Biochemist: The target is a pyocin knob domain-containing protein from Corynebacterium, possibly just one domain of it: MGLRKISEPITTLEQGVDLDTITTTGVYHQNYNVNTSLDLNYPVTSAGLLEVHTPENGAMIYQRYTAFKSGNAFYRGRYMGKWYPWRKILTD

The starting binder is a nanobody, numbered sequentially along its chain: EVQLVESGGGLVQTGDSLRLSCAASGSISIIAIMAWFRQAPGKQRELVARVATDGDARYADFAKVRFTISRDTAKQTVYLQMSSLRPEDTAVYYCAVSDRARVYWGQGTQVTVSS

Modelled complex:
Amino acid sequence: MGLRKISEPITTLEQGVDLDTITTTGVYHQNYNVNTSLDLNYPVTSAGLLEVHTPENGAMIYQRYTAFKSGNAFYRGRYMGKWYPWRKILTD
Amino acid sequence: EVQLVESGGGLVQTGDSLRLSCAASGSISIIAIMAWFRQAPGKQRELVARVATDGDARYADFAKVRFTISRDTAKQTVYLQMSSLRPEDTAVYYCAVSDRARVYWGQGTQVTVSS
């Protein structure tokens, strides 16, 4: 029996989602600017793509957020239950 | 499955205080965020405040001075203490729980502040 490669679905983030709670490996998208807020731990108030990765033991969580219109990208990590601040990925 | 029950809304006068409560039934994770949103007639639903399990609280600008959010994690209950209420605070107030990509919403409780 061969292994099948399954495309990973993109999960839509609804209004009210706080990105601090997104700790499962996956790809997520916020479709609307109005649903983003710094108080909900988005790095900017722009719709965008969230990528989440966690190593096997779950002790660390990595998030990357790409803002739709600007293409600006941000990253942060969670270690031992604590989120560290978003940092912008500098280009050029 | 999580269900949310709000209480504490009502009709009050300008300057009054109200305390809203919301209890979650069912299991929510230790990372879940509990929050209050509000929706005034003809307006979009907007965040009022949110609080994490460890008590870390964040407030929309209009709420920072007059409202306090708190949480009893053992009871899975979130509170919103509203003081110095103004007619502009008139809205349906919704409890919400953000728990891993899922958001659960209460049915809302009406707060009406008369002049």

Structural biologist: All the structures and binding effects here are computed predictions, not experimental measurements.

Biochemist: Is S98R, in the binder's CDR3, predicted to improve binding, or is it a liability?

Structural biologist: A major predicted liability. S98 rests against the target's V17 and hydrogen-bonds to the backbone of D18, while the mutant cannot be placed reliably. Arginine probably fails to reproduce that short-range hydroxyl bond, so serine stays.

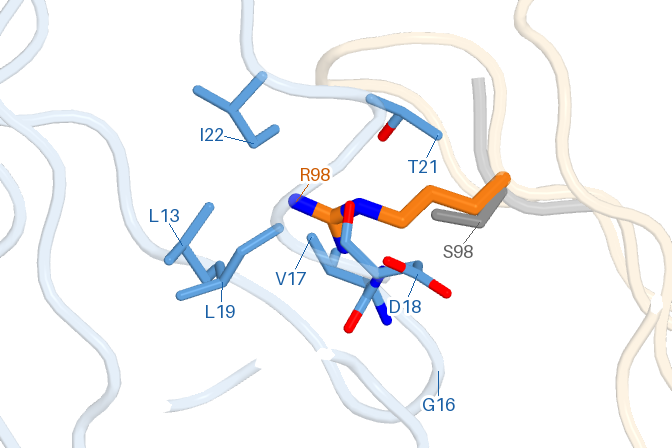
S98R overlaid on the earlier pose near V17 and D18, with the old side chain gray, the new one orange and target residues blue. Throughout, dashed lines are the polar contacts of just the one model drawn; the text goes by what most predictions agree on, which may be fewer bonds.

Biochemist: Is I31Y, in CDR1, expected to enhance affinity or reduce it?

Structural biologist: Expected to reduce it. I31 lies against the target's T21 and T23, and with tyrosine the binding mode becomes uncertain. A broad aromatic ring may fit those threonines less well, and we keep isoleucine.

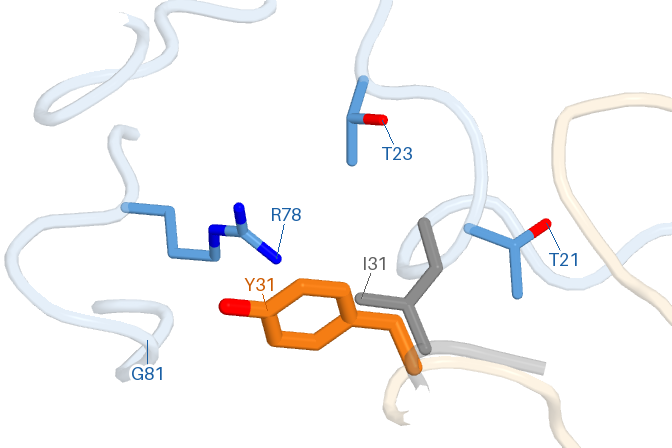
I31Y with target residues T21 and T23.

Biochemist: Is the neighboring A32H mutant a stronger predicted binder than the working design, or a weaker one?

Structural biologist: A much weaker one, as modelled. A32 only grazes the target's T21, yet the mutant has no dependable placement. So faint a contact explains little, though histidine might crowd the binder's own loop. Alanine remains.

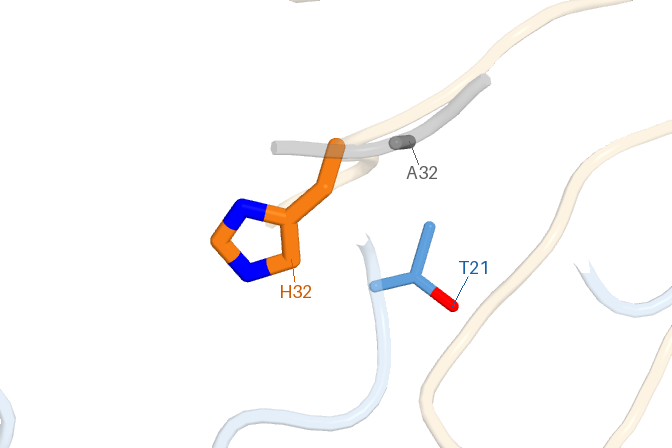
A32H beside target residue T21.

Biochemist: What is the expected outcome of S98D with A101V?

Structural biologist: Probably greatly diminished binding, so neither is kept. A101 lightly brushes a largely hydrophobic target patch including V17, I22 and Y28, and the mutant's position is unresolved. Aspartate would bring negative charge near the target's D18, and valine might crowd the patch, but their effects cannot be separated.

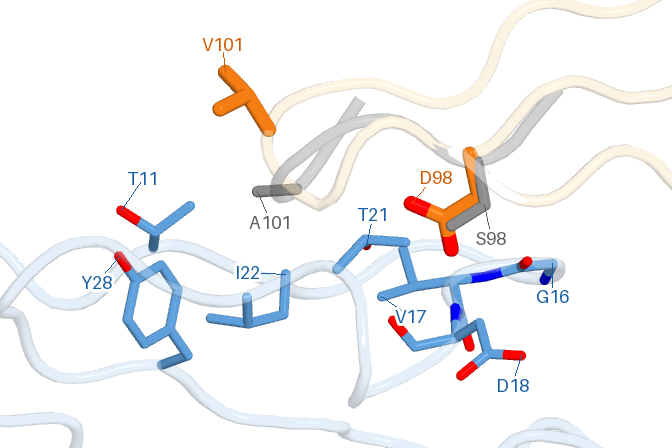
S98D and A101V overlaid on the earlier pose near V17, D18, I22 and Y28.

Biochemist: With V103T in CDR3, would predicted binding suffer?

Structural biologist: Yes, it is predicted to suffer, and valine stays. V103 nestles against the target's G16 and V17, whereas the mutant yields no trustworthy complex. Threonine has nearly the same shape with a hydroxyl replacing a methyl, which suggests this spot needs a nonpolar surface.

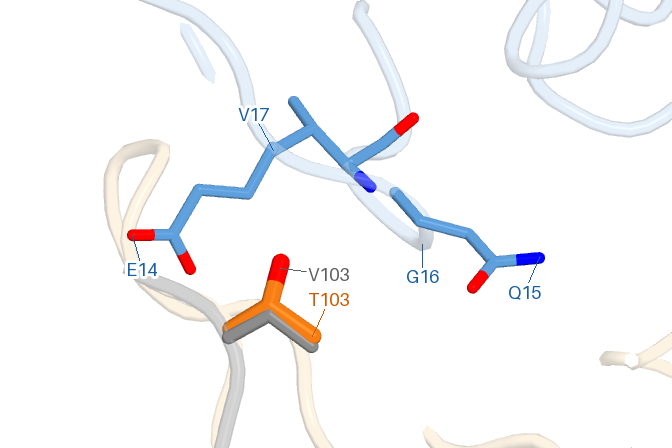
V103T overlaid on the earlier pose beside G16 and V17.

Biochemist: Compared with the working design, does S98V have better computed binding?

Structural biologist: No, computed binding declines sharply, with no reliable arrangement on the target. Valine is fairly small, but it cannot make serine's side-chain bond to the target's D18 backbone. That again points to the hydroxyl, and we retain it.

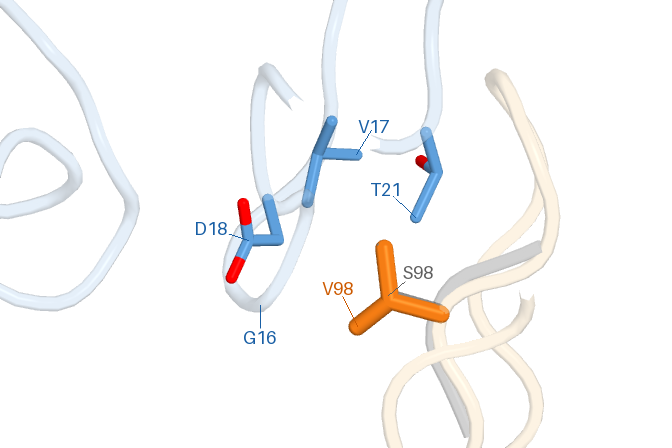
S98V overlaid on the earlier pose near V17 and D18.

Biochemist: Does Y59R, in CDR2, help or hurt in the predictions?

Structural biologist: It helps predicted binding, and the mutant becomes the working design. Both residues merely skim the target's D39. Elsewhere, S98 gains a hydrogen bond to the target's G16 backbone, while I31 loses contact with T23 and R50 loses its salt bridge to D20. These shifts don't clearly explain the gain.

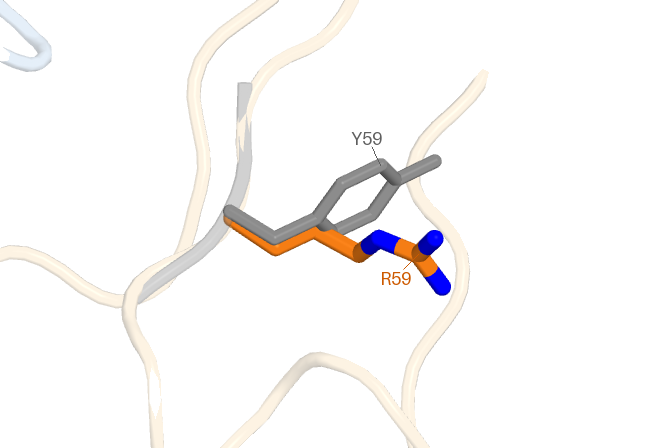
Y59R, with no target residue close enough to be drawn.

Biochemist: Should we expect A101T with V103D to raise affinity or lower it?

Structural biologist: Expect it to fall steeply; both are dropped. A101 sits lightly by the target's I22 and Y28, and V103 covers G16 and V17, but the mutant cannot be confidently positioned. Burying a charge at 103 seems costly, consistent with V103T, though A101T may share the blame.

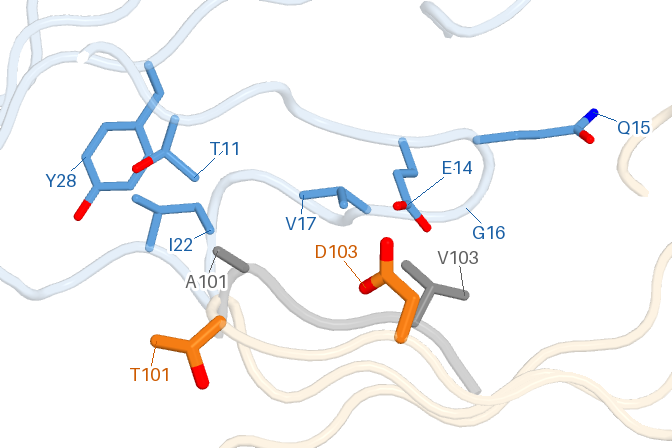
A101T and V103D overlaid on the earlier pose near G16, V17, I22 and Y28.

Biochemist: Does S98L with R100H make a stronger or weaker modelled binder?

Structural biologist: A weaker modelled binder, so we keep neither. H100 preserves arginine's backbone hydrogen bond to the target's T21. L98 touches the target's G16 but gives up serine's V17 contact and its bonds to the G16 and D18 backbones. The binder's R50 regains D20, while its R45 and R58 lose interactions. Since leucine can be accommodated, missing hydrogen bonds seem a better explanation at 98 than bulk alone, although histidine's share is unknown.

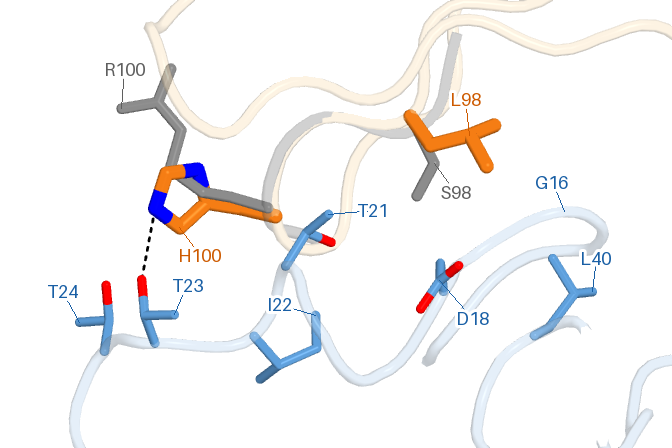
S98L and R100H near target residues G16, D18 and T21.

Biochemist: What outcome is expected for R50K with R58S, both in CDR2?

Structural biologist: Probably much poorer binding, and the pair is discarded. K50 keeps the salt bridge to the target's D18 and adds a bond to the D39 backbone. S58 appears too short to maintain arginine's contact with the target's D39 or its hydrogen bond to N41. The binder's R45 also loses its bonds to Q15, despite new contacts around CDR3. This mutant alone cannot say which change matters more.

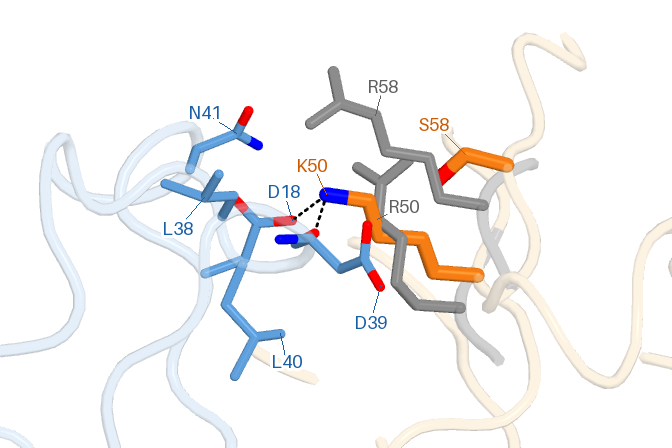
R50K and R58S with target residues D18, D39 and N41.

Biochemist: Would R100N, in CDR3, harm predicted binding?

Structural biologist: No, predicted binding actually improves, and the change joins the working design. N100 keeps the backbone hydrogen bond to the target's T21, adds a backbone-to-backbone bond there, and bonds to T24. The short amide seems to let the loop settle closer: S98 now bonds to the target's T21, A101 rests on Y28, and I31 recovers T23.

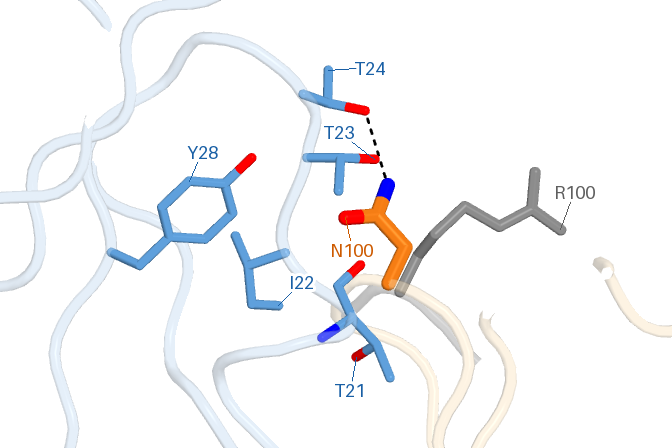
R100N with target residues T21, T24 and Y28.

Biochemist: Does N100D improve computed binding over that working design?

Structural biologist: No, computed binding drops heavily, so asparagine stays. Its bonds to the target's T21 and T24 give way to an uncertain placement. Aspartate is similar in shape, but its side chain cannot donate a hydrogen bond, and its charge may be unwelcome near the target's D20.

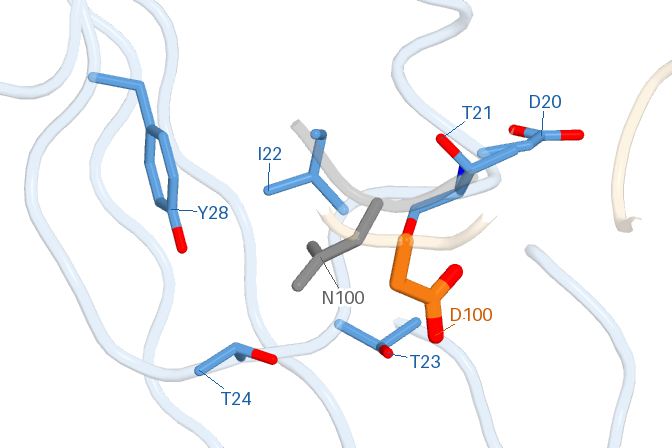
N100D overlaid on the earlier pose near D20, T21 and T24.

Biochemist: Is R59G a predicted asset or a liability?

Structural biologist: Neither; it is predicted to be neutral, and R59 remains. Glycine, like arginine, makes only glancing contact with the target's D39. The earlier gain may therefore owe more to removing tyrosine than to adding a positive charge.

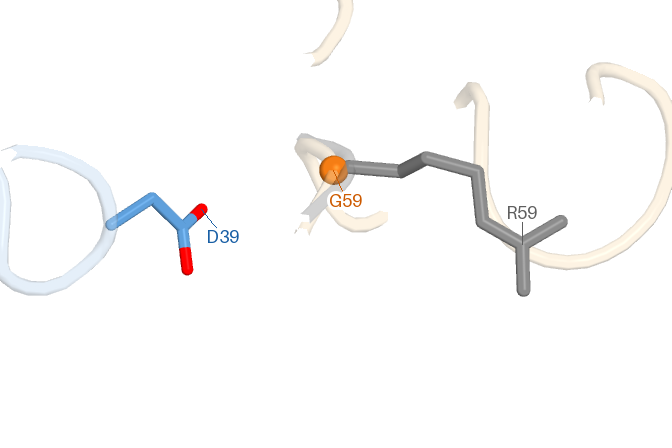
R59G near target residue D39.

Biochemist: Is R58K expected to enhance or reduce affinity?

Structural biologist: Expected to do neither, so we stay with arginine. Lysine still lies against the target's D39 and hydrogen-bonds to N41, suggesting that either long, basic side chain serves. In the binder's framework, L47 gains contact with D39 as F37 loses Q15.

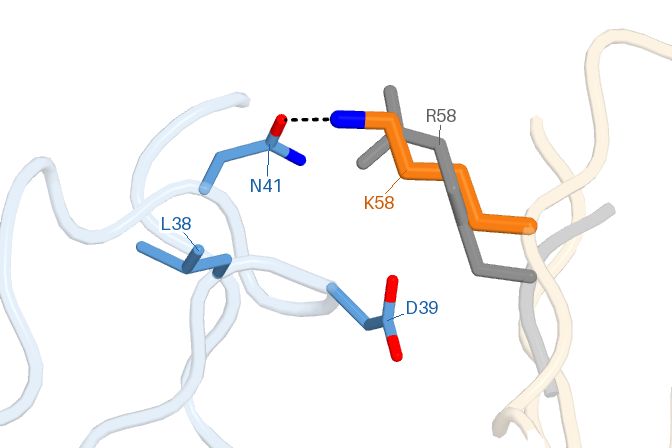
R58K with target residues D39 and N41.

Biochemist: Is the N100V mutant predicted to bind more strongly or more weakly?

Structural biologist: Far more weakly, by prediction, and it is set aside. Valine only brushes the target's T21, I22 and T24, and asparagine's hydrogen bonds vanish. Even the backbone bonding that arginine and histidine supported is gone, so the branched, nonpolar side chain may displace the loop.

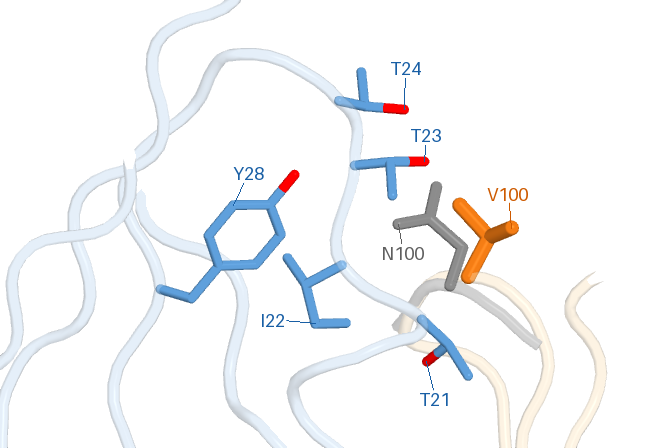
N100V with target residues T21, I22 and T24.

Biochemist: What should we expect from I30S with I33V, in CDR1?

Structural biologist: Probably improved binding, and both enter the working design. Neither residue at 30 holds a lasting target contact, and V33 meets the target's D18 and T21 just as isoleucine does. The contacts don't account for the gain, and neither change can be credited individually.

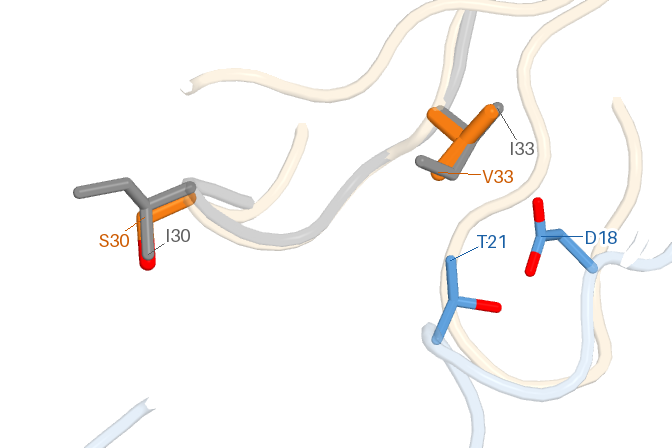
I30S and I33V, with target residues D18 and T21.

Biochemist: With R50K alone, would modelled binding suffer?

Structural biologist: Yes, modelled binding suffers badly, so arginine stays. K50 retains the salt bridge to the target's D18 and bonds to the D39 backbone, but the framework loosens: F37 loses contact with the target's Q15, R45 loses a hydrogen bond to it, and L47 leaves L40. Arginine's broad guanidinium may hold an orientation that lysine cannot. This change could also explain the earlier loss with R58S.

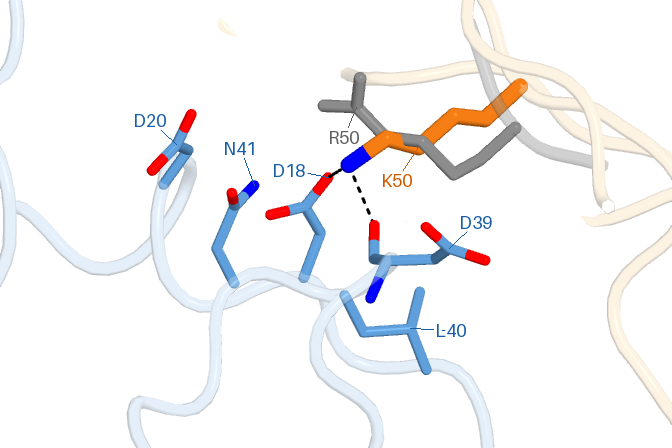
R50K with target residues D18, D39 and L40.

Biochemist: Which design comes out best overall?

Structural biologist: The one carrying I30S, I33V, Y59R and R100N. Its interface is confidently modelled, and it is predicted to bind far better than the starting nanobody: EVQLVESGGGLVQTGDSLRLSCAASGSISSIAVMAWFRQAPGKQRELVARVATDGDARRADFAKVRFTISRDTAKQTVYLQMSSLRPEDTAVYYCAVSDNARVYWGQGTQVTVSS

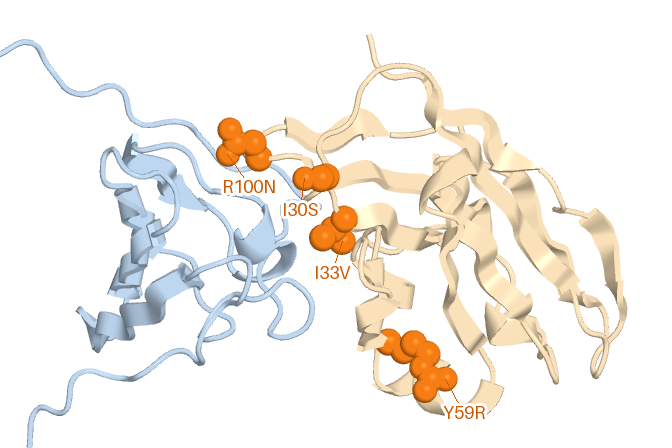
The final complex, with the target pale blue, the binder pale orange and side chains that differ from the start as orange spheres.

Biochemist: What does this target want from a binder?

Structural biologist: The predictions favor a close fit along the target's Q15 to T24 stretch. In the binder's CDR3, that means serine at 98 bonding to the D18 backbone and T21, asparagine at 100 bonding to T21 and T24, and nonpolar valine at 103 over G16 and V17. Alanine at 101 rests on Y28, though its replacements appear only in pairs. In CDR1, compact aliphatic residues at 31 and 33 flank T21.

In CDR2, the predictions favor arginine specifically at 50, facing the target's D18, and arginine or lysine at 58, reaching D39 and N41. Position 59 accepts arginine or glycine. The binder's framework contributes too, with F37, R45 and W105 around the target's Q15, and L47 against L40.

The changes to avoid, on these predictions, are losing the hydroxyl at 98, aspartate or valine at 100, polarity at 103, and bulky rings at 31 or 32. Even a conservative swap, such as lysine at 50, can keep its own salt bridge while loosening the surrounding interface.